A nanobody against a Dyadobacter single-stranded DNA-binding protein

A tryptophan sits in a loop of this target, a plasmid-derived single-stranded DNA-binding protein from Dyadobacter. Its broad indole ring can both pack against a partner and donate a hydrogen bond. The site runs from that loop across beta strands that mix aromatic, polar and charged side chains. Every structure described here, and every gain, loss or tie, was computed rather than measured.

The target sequence: MQNLTIIGNLGDDAKQVDLKDWKPFLAFSVACTRKNKAGESLTQWYNCRTSNLALLEHLTKGKKLHISGRPDFSTFTDKDGEAKVSVNISVDRIDLI

The starting nanobody: QVQLQESGGGLVQPGGSLRLSCTASESSLSNVNVGWYRQISGKERELVARIRDDDDSTDYSDSVKGRFTITRDNTKNTVYLQMNSLKRGDTAVYYCNALLWVGRGLENIWGQGTQVTVSS

A model of the two together, with the target as the first chain:
Amino acid sequence: MQNLTIIGNLGDDAKQVDLKDWKPFLAFSVACTRKNKAGESLTQWYNCRTSNLALLEHLTKGKKLHISGRPDFSTFTDKDGEAKVSVNISVDRIDLI
Amino acid sequence: QVQLQESGGGLVQPGGSLRLSCTASESSLSNVNVGWYRQISGKERELVARIRDDDDSTDYSDSVKGRFTITRDNTKNTVYLQMNSLKRGDTAVYYCNALLWVGRGLENIWGQGTQVTVSS
């Protein structure tokens, strides 16, 4: 069992994803920001999805969220050619704060 | 690049068996919905088996129910389709499909397909 819990802010309004053969779900990104010793902000982004479609109107840009769910990881090359890791969460529990 | 790759297709006699494999590069297939589709010549691509992201529950089309089994092996980052009791009507190109994160975007990823031919 793997579980990841985060508290962060919604980066943009959630979007409903509709697929022909699958139940729809909501997709969104969450930013968790901390400051280092030099006072600089460091942000970690998490890709999230939830099957709870009723949240669509509530998951708006900037909302503070408490999320727990099952993590997975993928890699991609960013626009500058650098390899990056995507942290993805299949949400099991979400609370607006 | 996030990619899906099917393997395991081939020529088989009626009543035979094949196991198809779907692997992902640079992404996990755990906790995602994965479907096996097929395209019979002259027809549209159709879903034949799926495994769900939340509980690994499975569904099958009526035409393959009881003969095909979809499974997920997270240790090998692979989803399988075990095809038993193959019939000539199962001849098709078989595709693996998943909706995967690429960076911060969701992308509907398809493999290139693997040919299954059931012929005596």

Residues are numbered sequentially along each chain, not by an antibody scheme. In the starting model, the binder's Asn33, Tyr37, Leu47 and Arg50 gathered around the target's loop residues Asp21 and Trp22. The binder's CDR3 lay across the strands, while parts of CDR1 and CDR2 reached the target's Thr75 and Arg49. Each design was made from the current lead, initially this nanobody, and compared with it.

The change R104K, in CDR3, was predicted to bind far more weakly. The binder's Arg104 had packed against the target's Trp45, but with lysine the complex could not be modelled reliably. Lysine keeps the charge and lacks the flat guanidinium group, which suggests that positive charge alone was not enough.

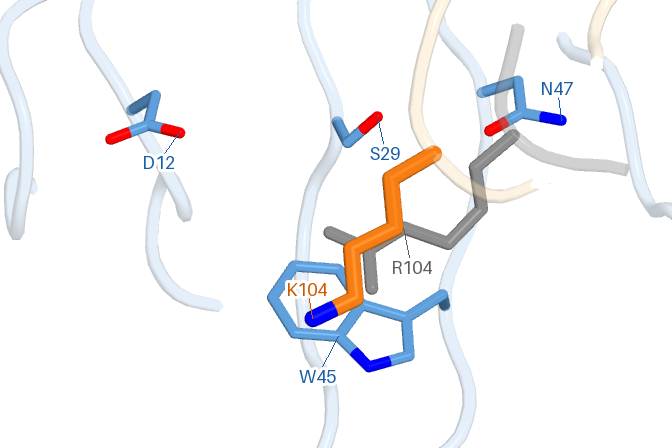
R104K near the target's Trp45 and Asn47, with the old side chain in gray, the new one in orange and target residues in blue. These views use one predicted model apiece and draw its polar contacts as dashes; the text goes by what most predictions agree on, which may be fewer bonds.

S30T, in CDR1, was predicted to be neutral. The serine had only grazed the target's Asp72, and threonine made no consistent contact, so there was apparently little to gain or lose. The starting nanobody remained the current lead.

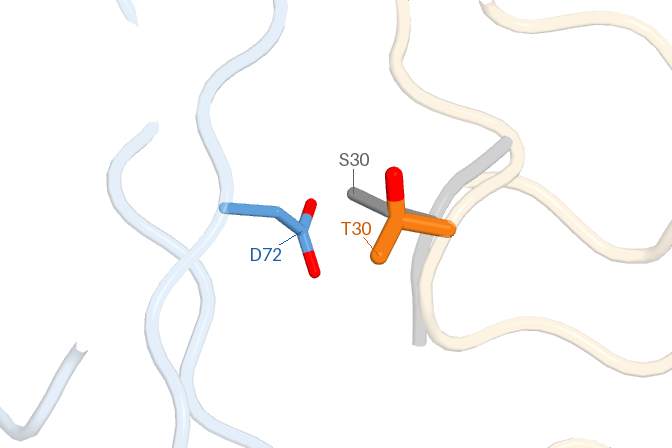
S30T beside the target's Asp72.

With R104T, the design ranked far lower. No dependable binding arrangement emerged to replace the one in which arginine lay against the target's Trp45. Threonine is short and branched, and probably could not cover an aromatic surface in the same way.

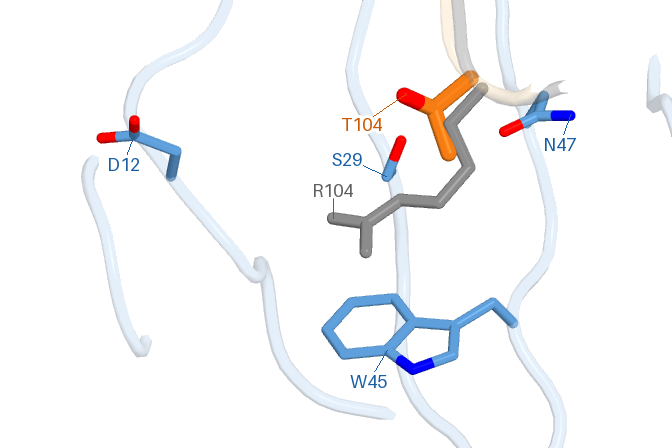
R104T with the target's Asp12, Ser29, Trp45 and Asn47.

R104G also underperformed badly in silico, leaving the binder's placement uncertain. Glycine removes the side chain that had met the target's Trp45 and makes the backbone more flexible. Either effect could have unsettled CDR3.

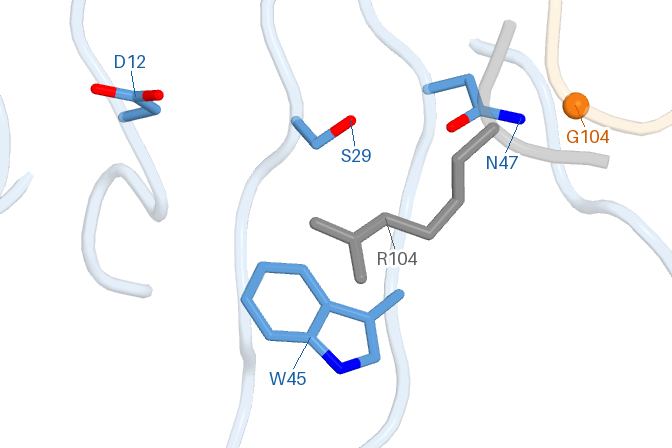
R104G near the target's Trp45 and Asn47.

The next design combined L99I and R104Y, both in CDR3, and was predicted to bind more tightly. Leu99 had packed against the target's Leu19 and Phe25, whereas isoleucine kept only Leu19. Tyr104 rested on the target's Phe76 instead of Trp45, and the binder's Asp53 stopped packing against the target's Arg49. A preference for a large, flat group at 104 would fit all the residues tried there, but neither change was tested alone, so the credit cannot be divided. Both were carried forward in the current lead.

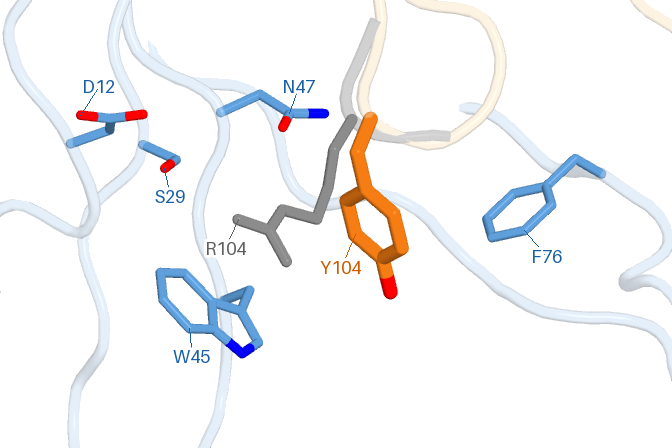
R104Y with target residues including Trp45 and Phe76.

D54T, in CDR2, made no appreciable difference to the ranking and was not kept. Aspartate and threonine both just brushed the target's Arg70, so the negative charge at this position seemed to contribute little.

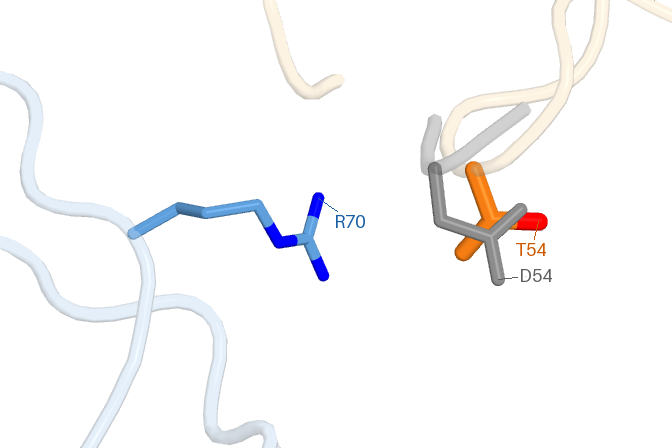
D54T beside the target's Arg70.

W101T was predicted to be severely deleterious. In the current lead, this CDR3 tryptophan packed against the target's Asn47 and Asn88, and its backbone formed a hydrogen bond with the target's Ser74. Threonine gave no trustworthy model of the complex. The large ring probably served as an anchor on the strands, a role that a small side chain could not fill.

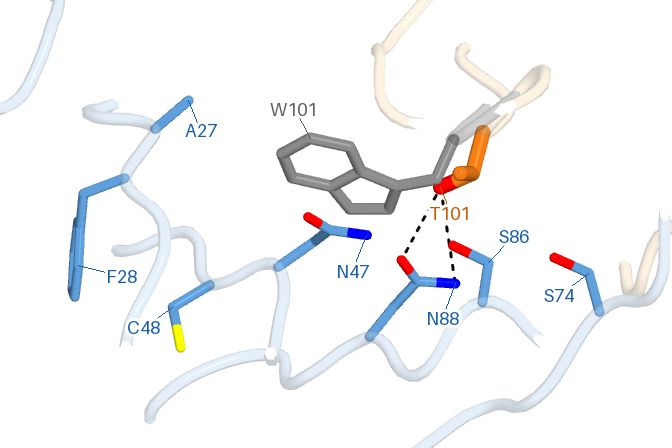
W101T among target residues including Asn47, Ser74 and Asn88.

R50P, in CDR2, outperformed the current lead in silico and took its place. Arginine had packed against the target's Trp22 and donated a hydrogen bond to the backbone of the target's Asp21. Proline gave up that bond but kept the packing, and the binder's Trp101 regained a contact with the target's Ala27. Proline rings often sit well against aromatic faces, and this compact, nonpolar partner may have suited Trp22 better than a long, charged one.

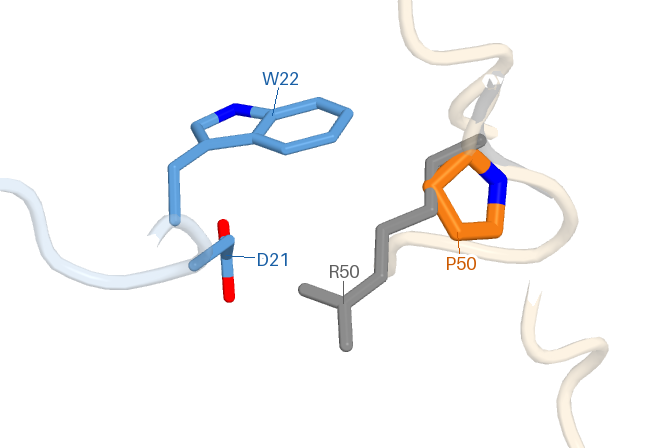
R50P next to the target's Asp21 and Trp22.

G103K, in CDR3, was computed to be highly unfavorable. The glycine backbone had hydrogen-bonded to the target's Asn47 and Ser86, while the lysine version could not be placed with confidence. Glycine allows a close approach and backbone angles that other residues resist, and this stretch of the loop may have needed both.

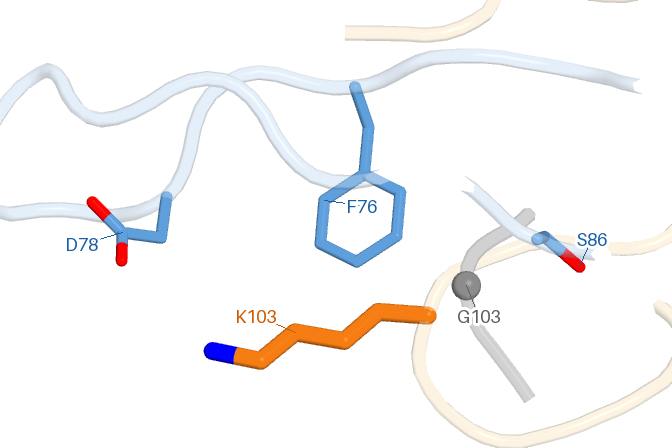
G103K with the target's Phe76, Asp78 and Ser86.

The design carrying W101F ranked far lower. Phenylalanine still packed against the target's Asn47 and Asn88 and also reached Arg49, but it lost the Ala27 contact and the backbone hydrogen bond to Ser74. Although the binder's Tyr104 picked up the target's Trp45, other contacts fell away: the binder's Glu26 lost a hydrogen bond to Thr75, its Ser28 left Asp72, and its Asp53 lost a salt bridge to Arg49. Taken with the threonine result, this suggested that the site needed the full size and shape of tryptophan, and that being aromatic was not sufficient.

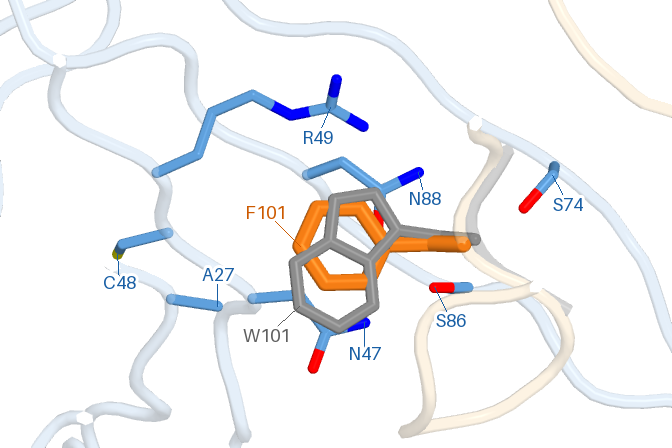
W101F among target residues including Ala27, Asn47, Arg49 and Asn88.

N33I, in CDR1, was predicted to bind more weakly. Asparagine had packed against the target's Trp22, but isoleucine met the target's Leu19 and the whole binder shifted. The binder's Arg52 gained contacts with the target's Trp22 and Lys23, while its Glu26 and Ser28 lost their hold on Thr75 and Asp72. The new hydrophobic pairing apparently did not repay the losses at the other end of the interface.

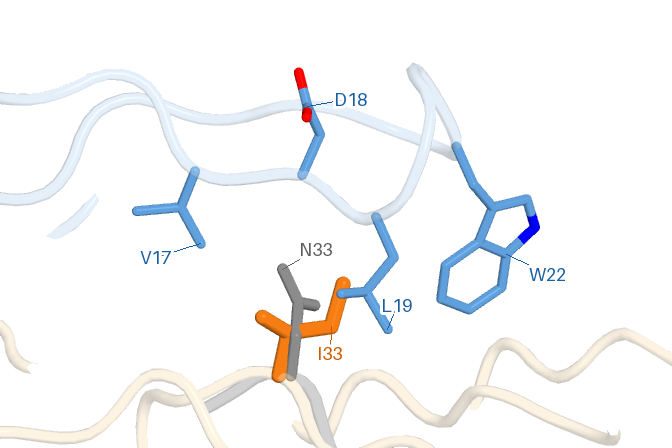
N33I near the target's Leu19 and Trp22, with the old binder laid onto the new pose.

S27E, also in CDR1, was predicted to be strongly deleterious. Serine had lightly touched the target's Phe73 and Ser74, whereas glutamate only skimmed Thr75. The binder's Ser28 traded its packing on the target's Asp72 for a hydrogen bond, and the backbone bonds from the binder's Glu26 to Thr75 and from its Trp101 to Ser74 disappeared. A longer, charged side chain may have kept the binder from lying close along this strand.

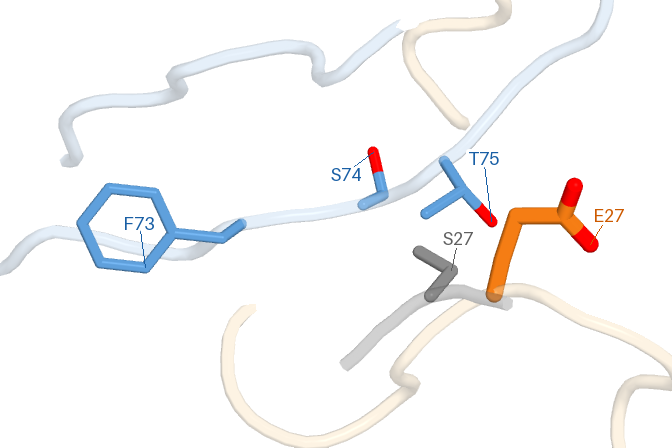
S27E alongside the target's Phe73, Ser74 and Thr75.

Together, the CDR1 changes N31L and G35R underperformed by a wide margin in silico. Asn31 had made hydrogen bonds to the target's Arg49 and Arg70, and leucine kept no lasting contact. Arg35 packed against the target's Trp22, which glycine had scarcely reached. The binder moved, losing its hydrogen bonds to the target's Thr75 and Ser74. Lost polar contacts at 31 or added bulk at 35 could each have been responsible, and this design could not separate them.

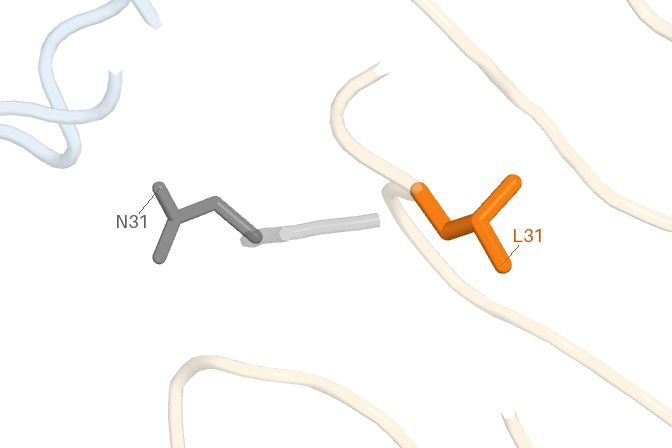
N31L with the old binder laid onto the new pose and no target residue close enough to be drawn.

D54P was computed to be favorable, and it became the current lead. Like aspartate, proline made only glancing contact with the target's Arg70, so the differences lay elsewhere. The binder's Asp53 switched its salt bridge from the target's Arg49 to Arg70, and its Asn31 gained a hydrogen bond to the backbone of the target's Pro71. Since threonine at 54 had been neutral, removing the charge was unlikely to be the whole explanation. Proline may instead have held CDR2 in a useful shape.

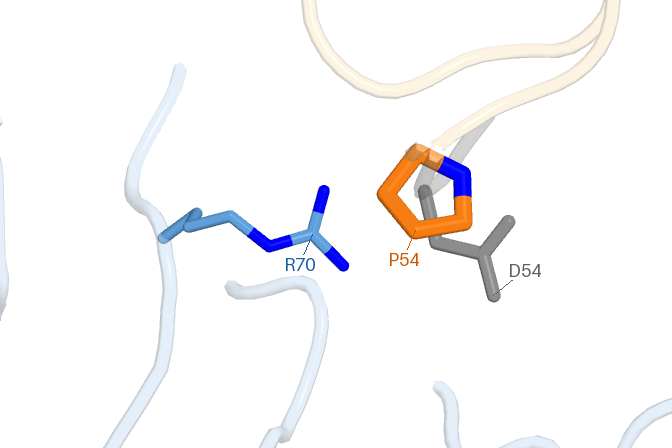
D54P beside the target's Arg70.

Next door, D53K ranked lower. Aspartate's salt bridge with the target's Arg70 gave way to a marginal contact from lysine, though the binder's Arg52 gained packing on the target's Trp22. Putting a positive charge in place of a negative one beside an arginine was the likely cost.

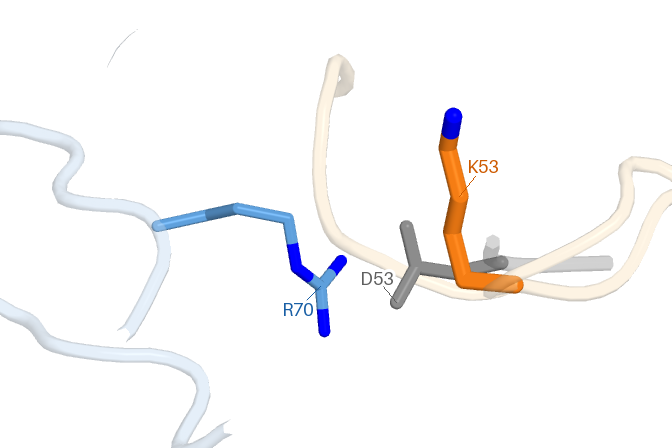
D53K beside the target's Arg70.

E26Y, in CDR1, was predicted to bind about as tightly as the current lead and was not adopted. Tyrosine lost glutamate's additional hydrogen bond to the target's Thr75 but preserved the one between the two backbones. The main chain therefore seemed to matter more here than the side chain.

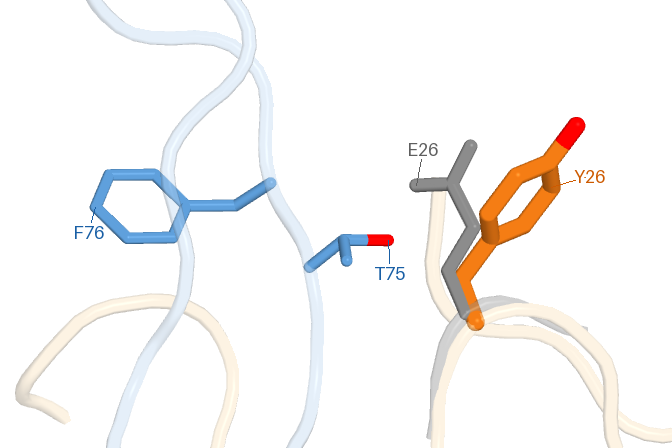
E26Y with the target's Thr75 and Phe76.

G35E was computed to be unfavorable. Where glycine had hardly touched the target's Trp22, glutamate packed and hydrogen-bonded against it, and the binder's Asn97 also bonded to that tryptophan. However, the binder's Pro50 lost its packing on Trp22, its Tyr37 lost a hydrogen bond to the target's Asp21, and its Arg52 came up against the target's like-charged Lys23. Filling the space beside Trp22 seemed to displace better interactions, a reading also consistent with the earlier design containing Arg35.

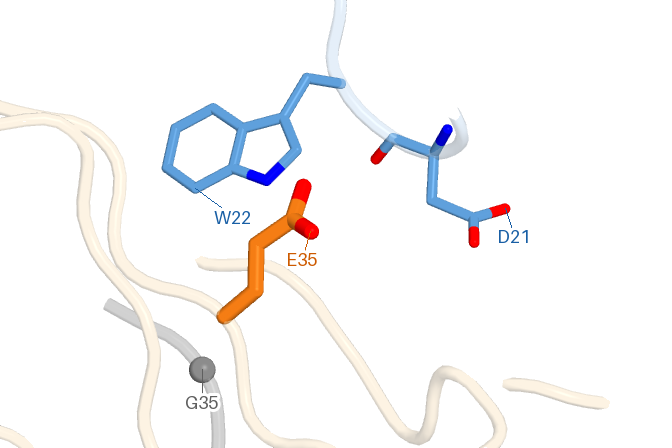
G35E next to the target's Asp21 and Trp22.

The best design overall carried R50P, D54P, L99I and R104Y. It ranked far higher than the starting nanobody, and its interface was predicted with confidence.

Its sequence: QVQLQESGGGLVQPGGSLRLSCTASESSLSNVNVGWYRQISGKERELVAPIRDPDDSTDYSDSVKGRFTITRDNTKNTVYLQMNSLKRGDTAVYYCNAILWVGYGLENIWGQGTQVTVSS

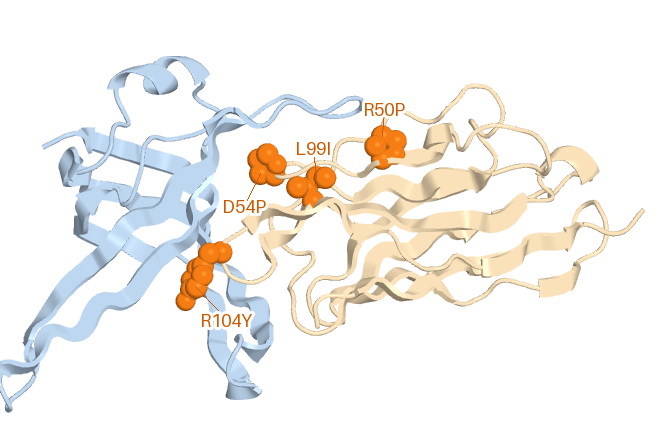
The final complex, with the target in pale blue, the binder in pale orange and the side chains that differ from the start as orange spheres.

The predictions favor a binder anchored on the strands by CDR3. That means tryptophan at 101, against the target's Ala27, Asn47, Cys48 and Asn88, and glycine at 103, with its backbone bonded to the target's Asn47 and Ser86. They point to a large, flat side chain at 104, where tyrosine met the target's Phe76. The binder's aliphatic Ile99 and Leu106 covered the target's Leu19 and Phe25, although Ile99 and Tyr104 were only ever introduced as a pair.

Around the target's Trp22, the predictions favor the binder's compact Pro50 and Asn33, with glycine leaving room at 35 and Tyr37 bonding to the target's Asp21. On the other side, they favor an acidic binder residue at 53 facing the target's Arg70, proline at 54, and a CDR1 that lies close enough for Asn31 to bond to the target's Pro71 and for the backbone at 26 to pair with the target's Thr75. The binder's positions 26 and 30 tolerated the side chains tried. The things to avoid, by these calculations, are a smaller residue at 101, lysine at 103 or 53, lysine or a small residue at 104, and changes at 27, 33 or 35 that add a local contact or extra bulk at the expense of established hydrogen bonds.